This site on a PIN domain-containing protein from Ignavibacteriota posed a mixed chemical problem. Its helices and loops set acidic side chains beside aliphatic ones, so a binder had to cover greasy surface without stranding buried charges. All structures and outcomes here were computed by a predictive model, not measured.

Target: MNQKTIPRFLIETDVLADHLITDSKTESYLIKLMKSGICFTSVLNASELFLLTDSQLELQRVNDVLYSIKVLGIHARYSLSVPKYKNRFNNLRDTLFYILADLNKLTIVSLKPDRFNNINVNSYHPEFIISQVF

Starting nanobody, numbered sequentially along the chain: QVQLVESGGGLVQAGGSLRLSCGASGTISSIFWVGWYRQASGKQRELVASITSNGRLKYADSVKGRFTISRDNAKNTVYLQMNSLKPEDTAVYYCKALRLGESRAASYWGQGTQVTVSS

Predicted complex (target, then binder):
Amino acid sequence: MNQKTIPRFLIETDVLADHLITDSKTESYLIKLMKSGICFTSVLNASELFLLTDSQLELQRVNDVLYSIKVLGIHARYSLSVPKYKNRFNNLRDTLFYILADLNKLTIVSLKPDRFNNINVNSYHPEFIISQVF
Amino acid sequence: QVQLVESGGGLVQAGGSLRLSCGASGTISSIFWVGWYRQASGKQRELVASITSNGRLKYADSVKGRFTISRDNAKNTVYLQMNSLKPEDTAVYYCKALRLGESRAASYWGQGTQVTVSS
């Protein structure tokens, strides 16, 4: 099914981390997604990537990937939406990530998409999206 | 707090074999990636082999065909089988794990195990 508008993706940290560990000879999921639509992530995800690094080379690689996509802040008003999702997620981090996707009308892309399975926001594995690219 | 523990290092003659193990103290879920690094005296730490949670493997060119990384998910243990060892394989070998999930992102390093290959 083709859409006439450019898809807008909110990329989960697992897809970003997969890109960082993908062999340079192989096109990662992230690269393929960037060909399919506009890729966003958030300051939550950027922070998680930096927590994985322990060398200057790794820091530079994280900076490079974040520079290639759009990194969104967490707006103060997002806290107002938290009660709507009380008890829907196991932790506040996933709640805020989901709210960011919902309020910005973004499609979540994750290697484990089912934890965001909800009627307001689509959540897909990269392979599903890539298989739809035509 | 989580610790990785390497074992299986030692002294071996050139041409010999060793099997390194990387186990976790305590229970670790959500391990995304495990890599073996080595650091020879006076050199930078280099990635030797890695395995992802879905089984994708990577090897440094210097060890392809000689080293094999594998994992036992039931034991939360990753192995590095090192065959046809050469004196230039002498190094401290470290395992590194990346955890991603449950609102936690962290890297963990083991303390290392010495491998010495005599000519």

Every mutation was in the binder, and each step was built on and compared with the running best.

The first step was Lys58Arg+Glu102Ser+Ala106Gly. Lys58 in CDR2 and Glu102 in CDR3 had no stable contacts, while Ala106 grazed target Leu51 and Leu52. The variant behaved as an improved binder in the prediction and became the running best. Arg58 hydrogen-bonded to the backbone of target Ile21 and formed a salt bridge with target Asp23, and Ser102 brushed target Asn91. The guanidinium's reach offered a plausible reason, though no mutation was isolated.

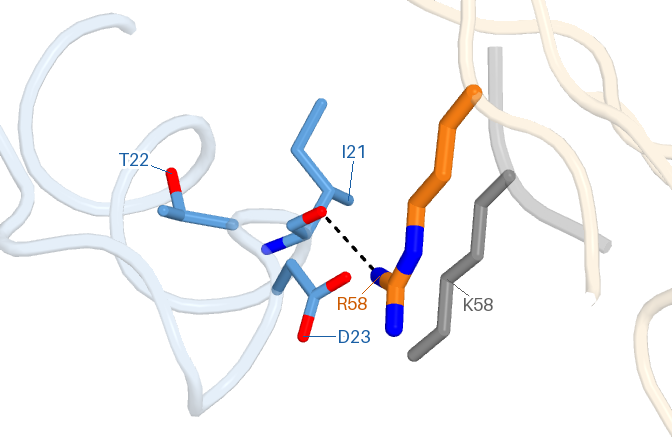
Lys58Arg beside target Ile21, Thr22 and Asp23, with the old side chain gray, the new one orange and target residues blue. Throughout, dashed lines are the polar contacts of just the one model drawn; the description keeps to bonds found in a majority of the models.

Phe32Gly+Lys96Gln+Ala105Val followed. Phe32 in CDR1 had covered target Ala17, Asp18, Ile21 and Leu111. In CDR3, Lys96 had paired with target Asp54 and Glu58, and Ala105 had rested against target Glu48 and Leu51. Afterwards, the binder was predicted to hold on far more loosely. No reliable pose emerged. Losing the ring, losing the charge or crowding a small site could each have been responsible.

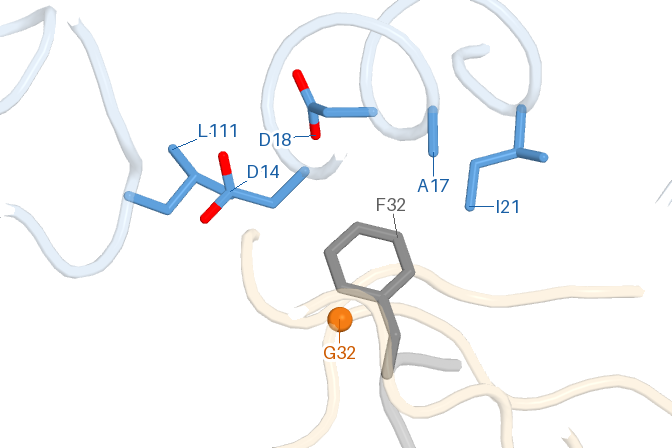
Phe32Gly with target Asp14, Ala17, Asp18, Ile21 and Leu111.

In CDR1, Trp33Met+Val34Ile replaced an indole lying against target Ile21 and a valine without lasting contacts. Predicted binding dropped. Met33 still met target Ile21, but binder Phe32 lost that contact and Arg58 lost its salt bridge. The broad ring may have helped position its neighbours.

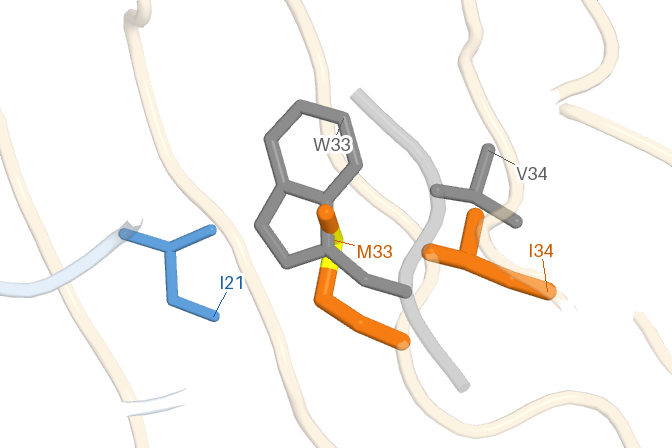
Trp33Met+Val34Ile near target Ile21.

Next came Asn54Asp+Arg99Leu+Gly101Thr. Binder Asn54 in CDR2 had no regular partner, while in CDR3 Arg99 skimmed target Leu52 and Gly101 skimmed target Glu48. The change helped modelled binding and was carried forward. The new residues were just as peripheral, and binder Leu100 lost a contact with target Leu52, so the contacts did not explain the gain.

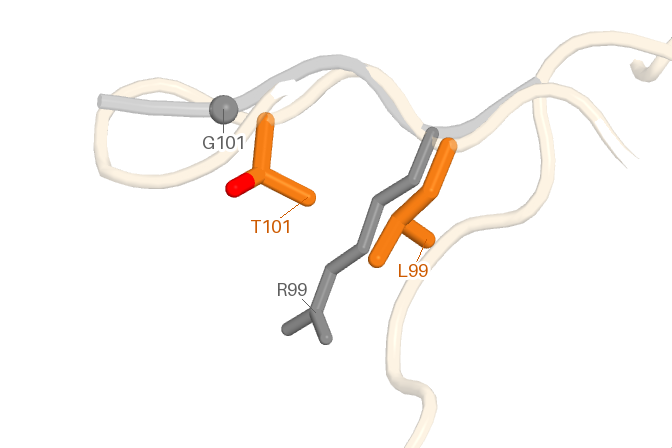
Arg99Leu+Gly101Thr, with no target residue close enough to draw.

Trp33Met+Val34Ile+Ser103Thr revisited the tryptophan on target Ile21 and its neighbour, adding a CDR3 serine that had no stable contact. This variant was computed to be a compromised binder. Met33 kept the contact, and Ile34 and Thr103 found none. The CDR1 pair, shared with the earlier loss, was the likelier cause.

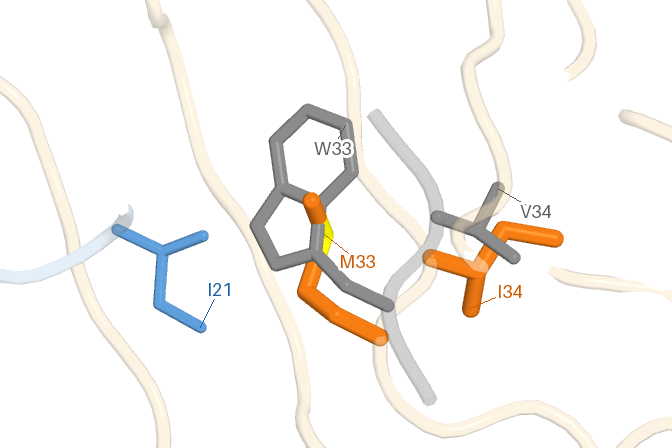
Trp33Met+Val34Ile beside target Ile21.

Trp33Ser+Arg58Lys+Ser102Asn altered residues touching target Ile21, Asp23 and Asn91 respectively, the last through a hydrogen bond. The predicted hold became much looser. Ser33 hardly reached target Ile21, although Lys58 lay against target Thr22 and Asp23 and Asn102 hydrogen-bonded to target Asp94. Those contacts apparently could not make up for the lost hydrophobic cover.

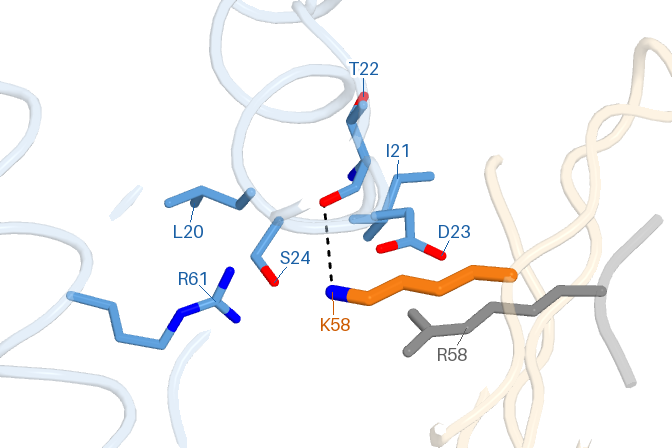
Arg58Lys with target Leu20 through Ser24 and Arg61.

Ser102Trp+Gly106Tyr put aromatics where serine had hydrogen-bonded to target Asn91 and glycine had grazed target Leu51 and Leu52. Expected binding fell steeply. Trp102 leaned on target Asn91 without the hydrogen bond, and Tyr106 only brushed target Leu52. The rings added little contact and may have strained CDR3.

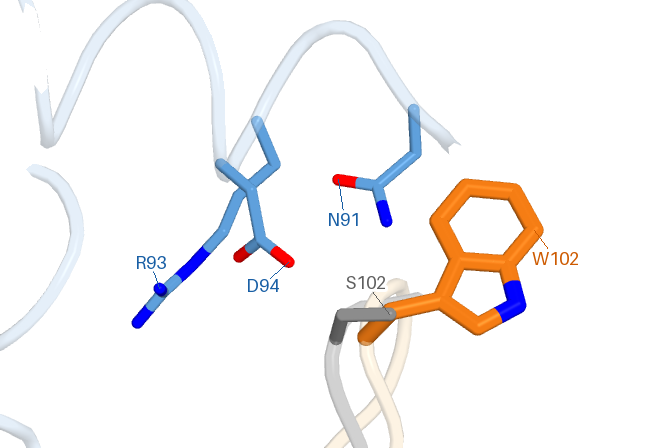
Ser102Trp with target Asn91, Arg93 and Asp94.

The next step, Ser30Asp+Thr52Ala+Leu99Arg, concerned residues in CDR1, CDR2 and CDR3 that lightly touched target Lys112, Ile21 and Leu52 respectively. It made little difference to predicted binding and was not kept. All the contacts stayed marginal, and Asp30 formed no salt bridge with the target lysine, suggesting tolerant rim positions.

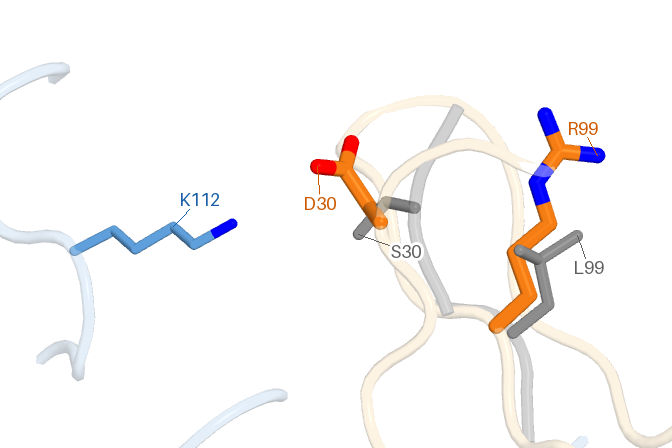
Ser30Asp+Leu99Arg, with target Lys112.

Phe32Lys+Gly106Ser exchanged the ring over target Asp14, Ala17 and Asp18, and the glycine near target Leu51 and Leu52. The model rated it a severely compromised binder and could not place it with confidence. Despite the nearby aspartates, position 32 seemed to need a flat hydrophobic surface more than a positive charge, though Ser106 may have contributed.

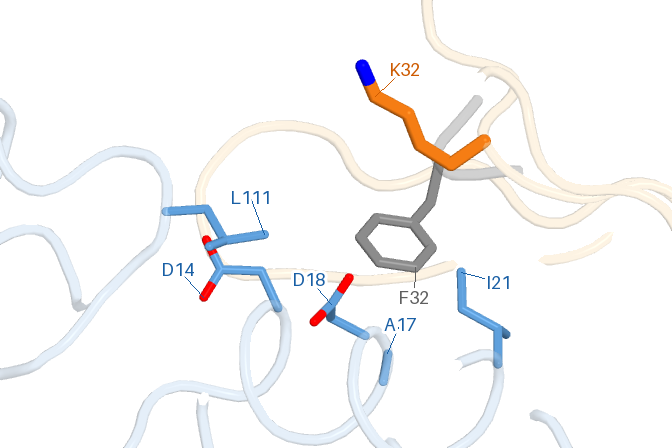
Phe32Lys with target Asp14, Ala17, Asp18, Ile21 and Leu111.

Leu100Val+Ser102Met+Ser107Val stayed within CDR3. Leu100 had sat against target Thr13 and Asp14, Ser102 had hydrogen-bonded to target Asn91, and Ser107 to the backbone of target Leu52. The modelled grip loosened. The pose shifted, with Val100 only skirting target Asn91, Arg93, Asp94 and Arg115. Met102 made a backbone hydrogen bond with target Leu92, and Val107 met target Leu51 and Leu52. Binder Phe32 left target Ala17 and Asp18, and Lys96 left target Glu58. The shorter valine and missing hydroxyls probably anchored the loop less well.

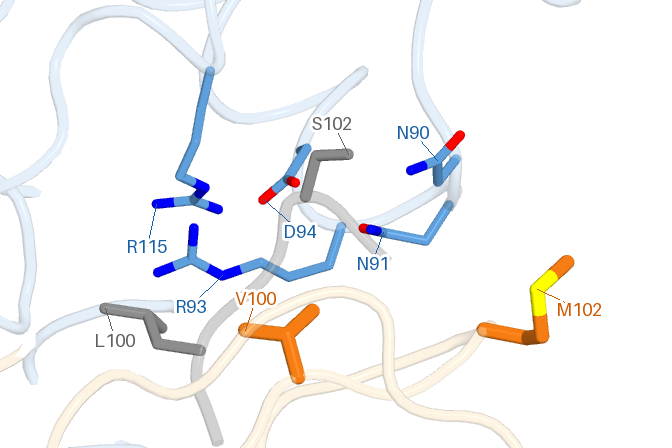
Leu100Val+Ser102Met with target Asn90, Asn91, Arg93, Asp94 and Arg115, the old binder laid onto the new pose.

In Trp33Asn+Thr52Ala+Arg58Lys, the tryptophan had covered target Ile21, the threonine had grazed it, and the arginine had lain against target Asp23. Computed binding declined. Asn33 still met target Ile21, Ala52 stayed marginal, and Lys58 only brushed target Ile21 through Asp23. Binder Asp54 also came close to target Asp18, so repulsion may have compounded poorer packing.

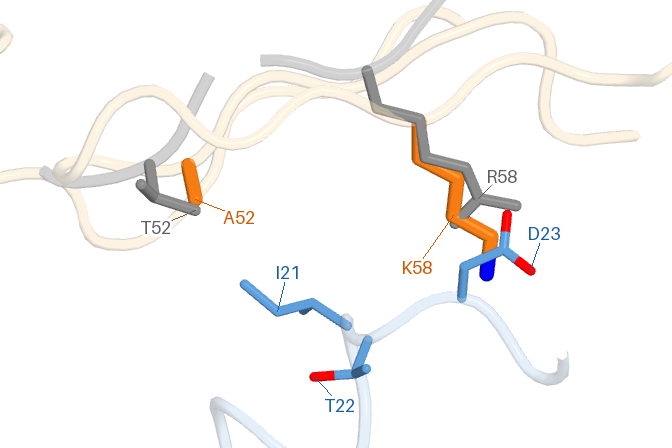
Thr52Ala+Arg58Lys with target Ile21, Thr22 and Asp23.

Then came Leu98Gln+Ser107Pro, at a CDR3 leucine lightly touching target Ile21 and Leu52 and the serine bonded to the backbone of the latter. This hurt predicted binding badly. Gln98 now hydrogen-bonded to that backbone and Pro107 rested on target Leu52 and Asp54, but binder Leu100 lost target Thr13 and Asp14, and Phe32 lost target Asp18. The new bond seemed to come at the cost of a distorted loop.

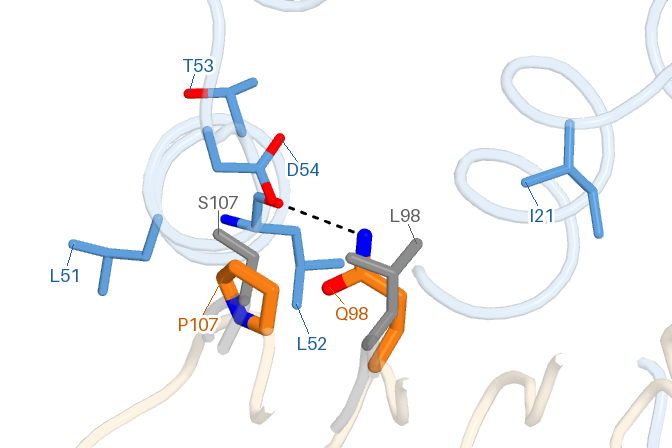
Leu98Gln+Ser107Pro with target Ile21 and Leu51 through Asp54.

Leu98Phe+Leu100Thr+Ser107Ala changed those two positions along with the leucine on target Thr13 and Asp14. The variant was predicted to be a far poorer binder, and no dependable pose was found. Added bulk at 98, reduced reach at 100 and the lost hydroxyl at 107 were all possible causes.

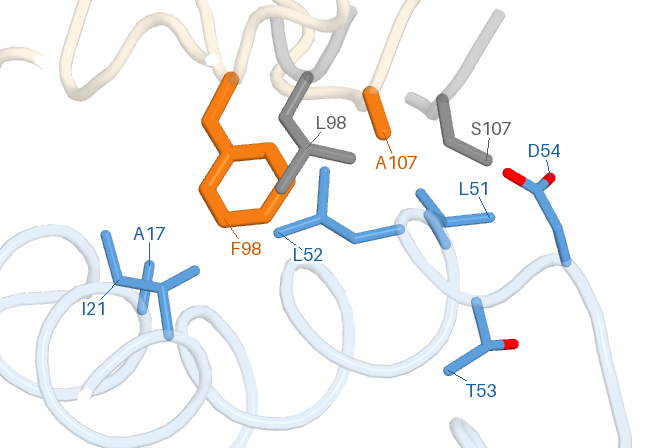
Leu98Phe+Ser107Ala with target Ala17, Ile21 and Leu51 through Asp54.

Trp33Gln+Val34Ile+Thr52Ala involved the ring on target Ile21, the uninvolved valine and the threonine grazing the same isoleucine. The binder was expected to hold on less tightly. The contact pattern survived, but a polar amide was presumably a poorer partner than an indole for an aliphatic side chain.

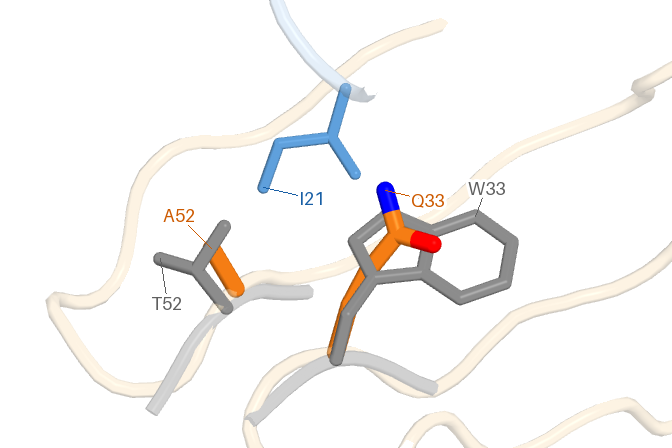
Trp33Gln+Thr52Ala beside target Ile21.

Ile31Leu+Ser103Thr changed a CDR1 and a CDR3 residue, neither in steady touch with the target. Predicted binding rose, and this became the running best. Leu31 still had no partner, while Thr103 settled against target Asn91. Its extra methyl may have helped, but the same mutation had made no contact in an earlier, weaker variant, so a role for Leu31 remained possible.

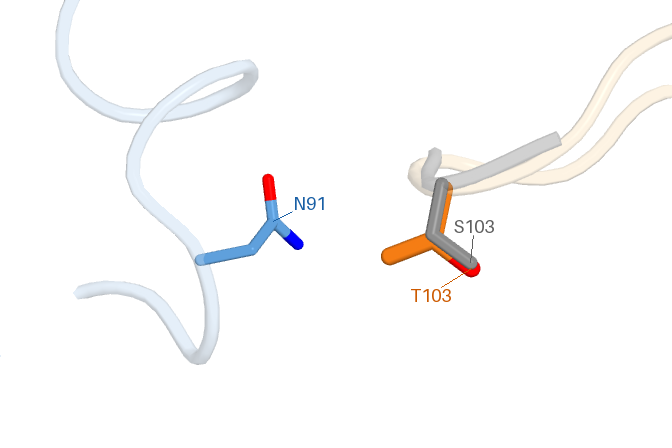
Ser103Thr beside target Asn91.

Trp33Gln+Ser102Glu was next, at the tryptophan on target Ile21 and a serine now hydrogen-bonded to target Asp94. It weakened modelled binding. Gln33 kept its contact and Glu102 lay against target Asn91, but the hydrogen bond and the salt bridge of binder Arg58 were gone. A carboxylate likely suited the target aspartate poorly, adding to the loss of the indole.

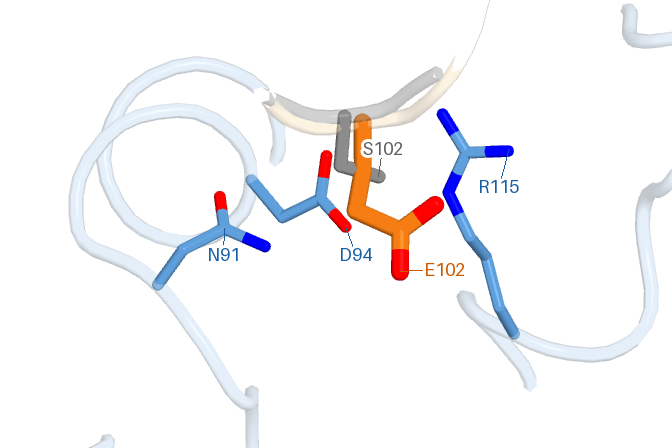
Ser102Glu with target Asn91, Asp94 and Arg115.

Lys96Gln+Leu100Ile+Gly106Glu replaced the lysine bridging target Asp54 and Glu58, the leucine on target Thr13 and Asp14, and the glycine near target Leu51 and Leu52. The variant behaved as a much weaker binder in the prediction. Gln96 kept only a hydrogen bond to target Asp54, Ile100 moved to target Leu52, and Glu106 hardly touched it. Binder Ser102 traded target Asp94 for Asn91, and Ser107 lost its bond to the target backbone. Removing positive charge and adding negative charge probably both counted against it on this acidic surface.

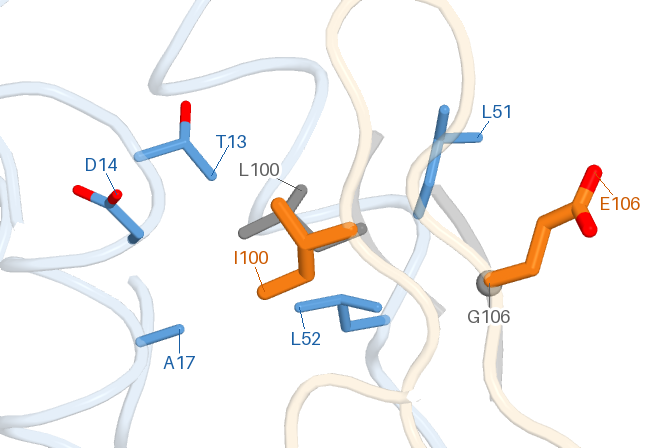
Leu100Ile+Gly106Glu with target Thr13, Asp14, Ala17, Leu51 and Leu52.

The best design overall carried Ile31Leu+Asn54Asp+Lys58Arg+Arg99Leu+Gly101Thr+Glu102Ser+Ser103Thr+Ala106Gly. It was predicted to bind far better than the start, with a confidently modelled interface.

Final nanobody: QVQLVESGGGLVQAGGSLRLSCGASGTISSLFWVGWYRQASGKQRELVASITSDGRLRYADSVKGRFTISRDNAKNTVYLQMNSLKPEDTAVYYCKALLLTSTRAGSYWGQGTQVTVSS

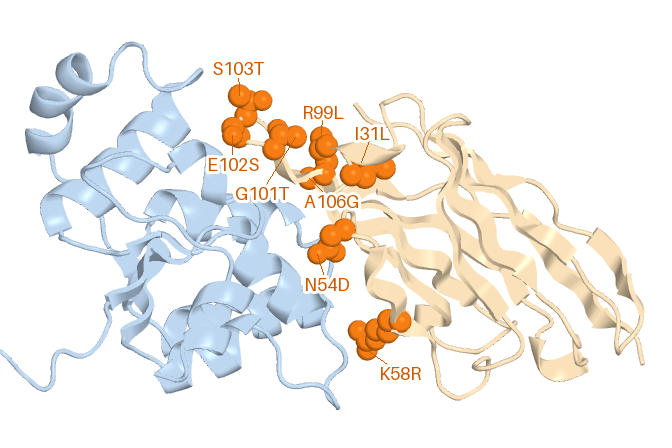
The final complex, with the target pale blue, the binder pale orange and side chains differing from the start as orange spheres.

With the caution that mutations always came in groups, the predictions favored a hydrophobic core on the binder: Phe32 over target Asp14, Ala17, Asp18 and Leu111, Trp33 on target Ile21, Leu98 on target Leu52, and Leu100 on target Thr13 and Asp14. Around it they favored positive charges, with binder Arg56 paired to target Asp18, Arg58 to target Asp23, and Lys96 to target Asp54 and Glu58. In the framework, binder Asp61 paired with target Lys25 and Trp109 hydrogen-bonded to target Asp54.

Along CDR3 the predictions favored small side chains: binder Ser102 bonding to target Asp94, Thr103 against target Asn91, Ala105 against target Glu48 and Leu51, glycine at 106, and Ser107 bonding to target Asp54 and the Leu52 backbone. Binder positions 30, 52 and 99 appeared tolerant. The changes to avoid were those that accompanied predicted losses: removing either CDR1 aromatic, neutralizing Lys96, replacing Leu98 or Leu100, adding bulk at 102 or 106, and giving up the hydroxyl at 107.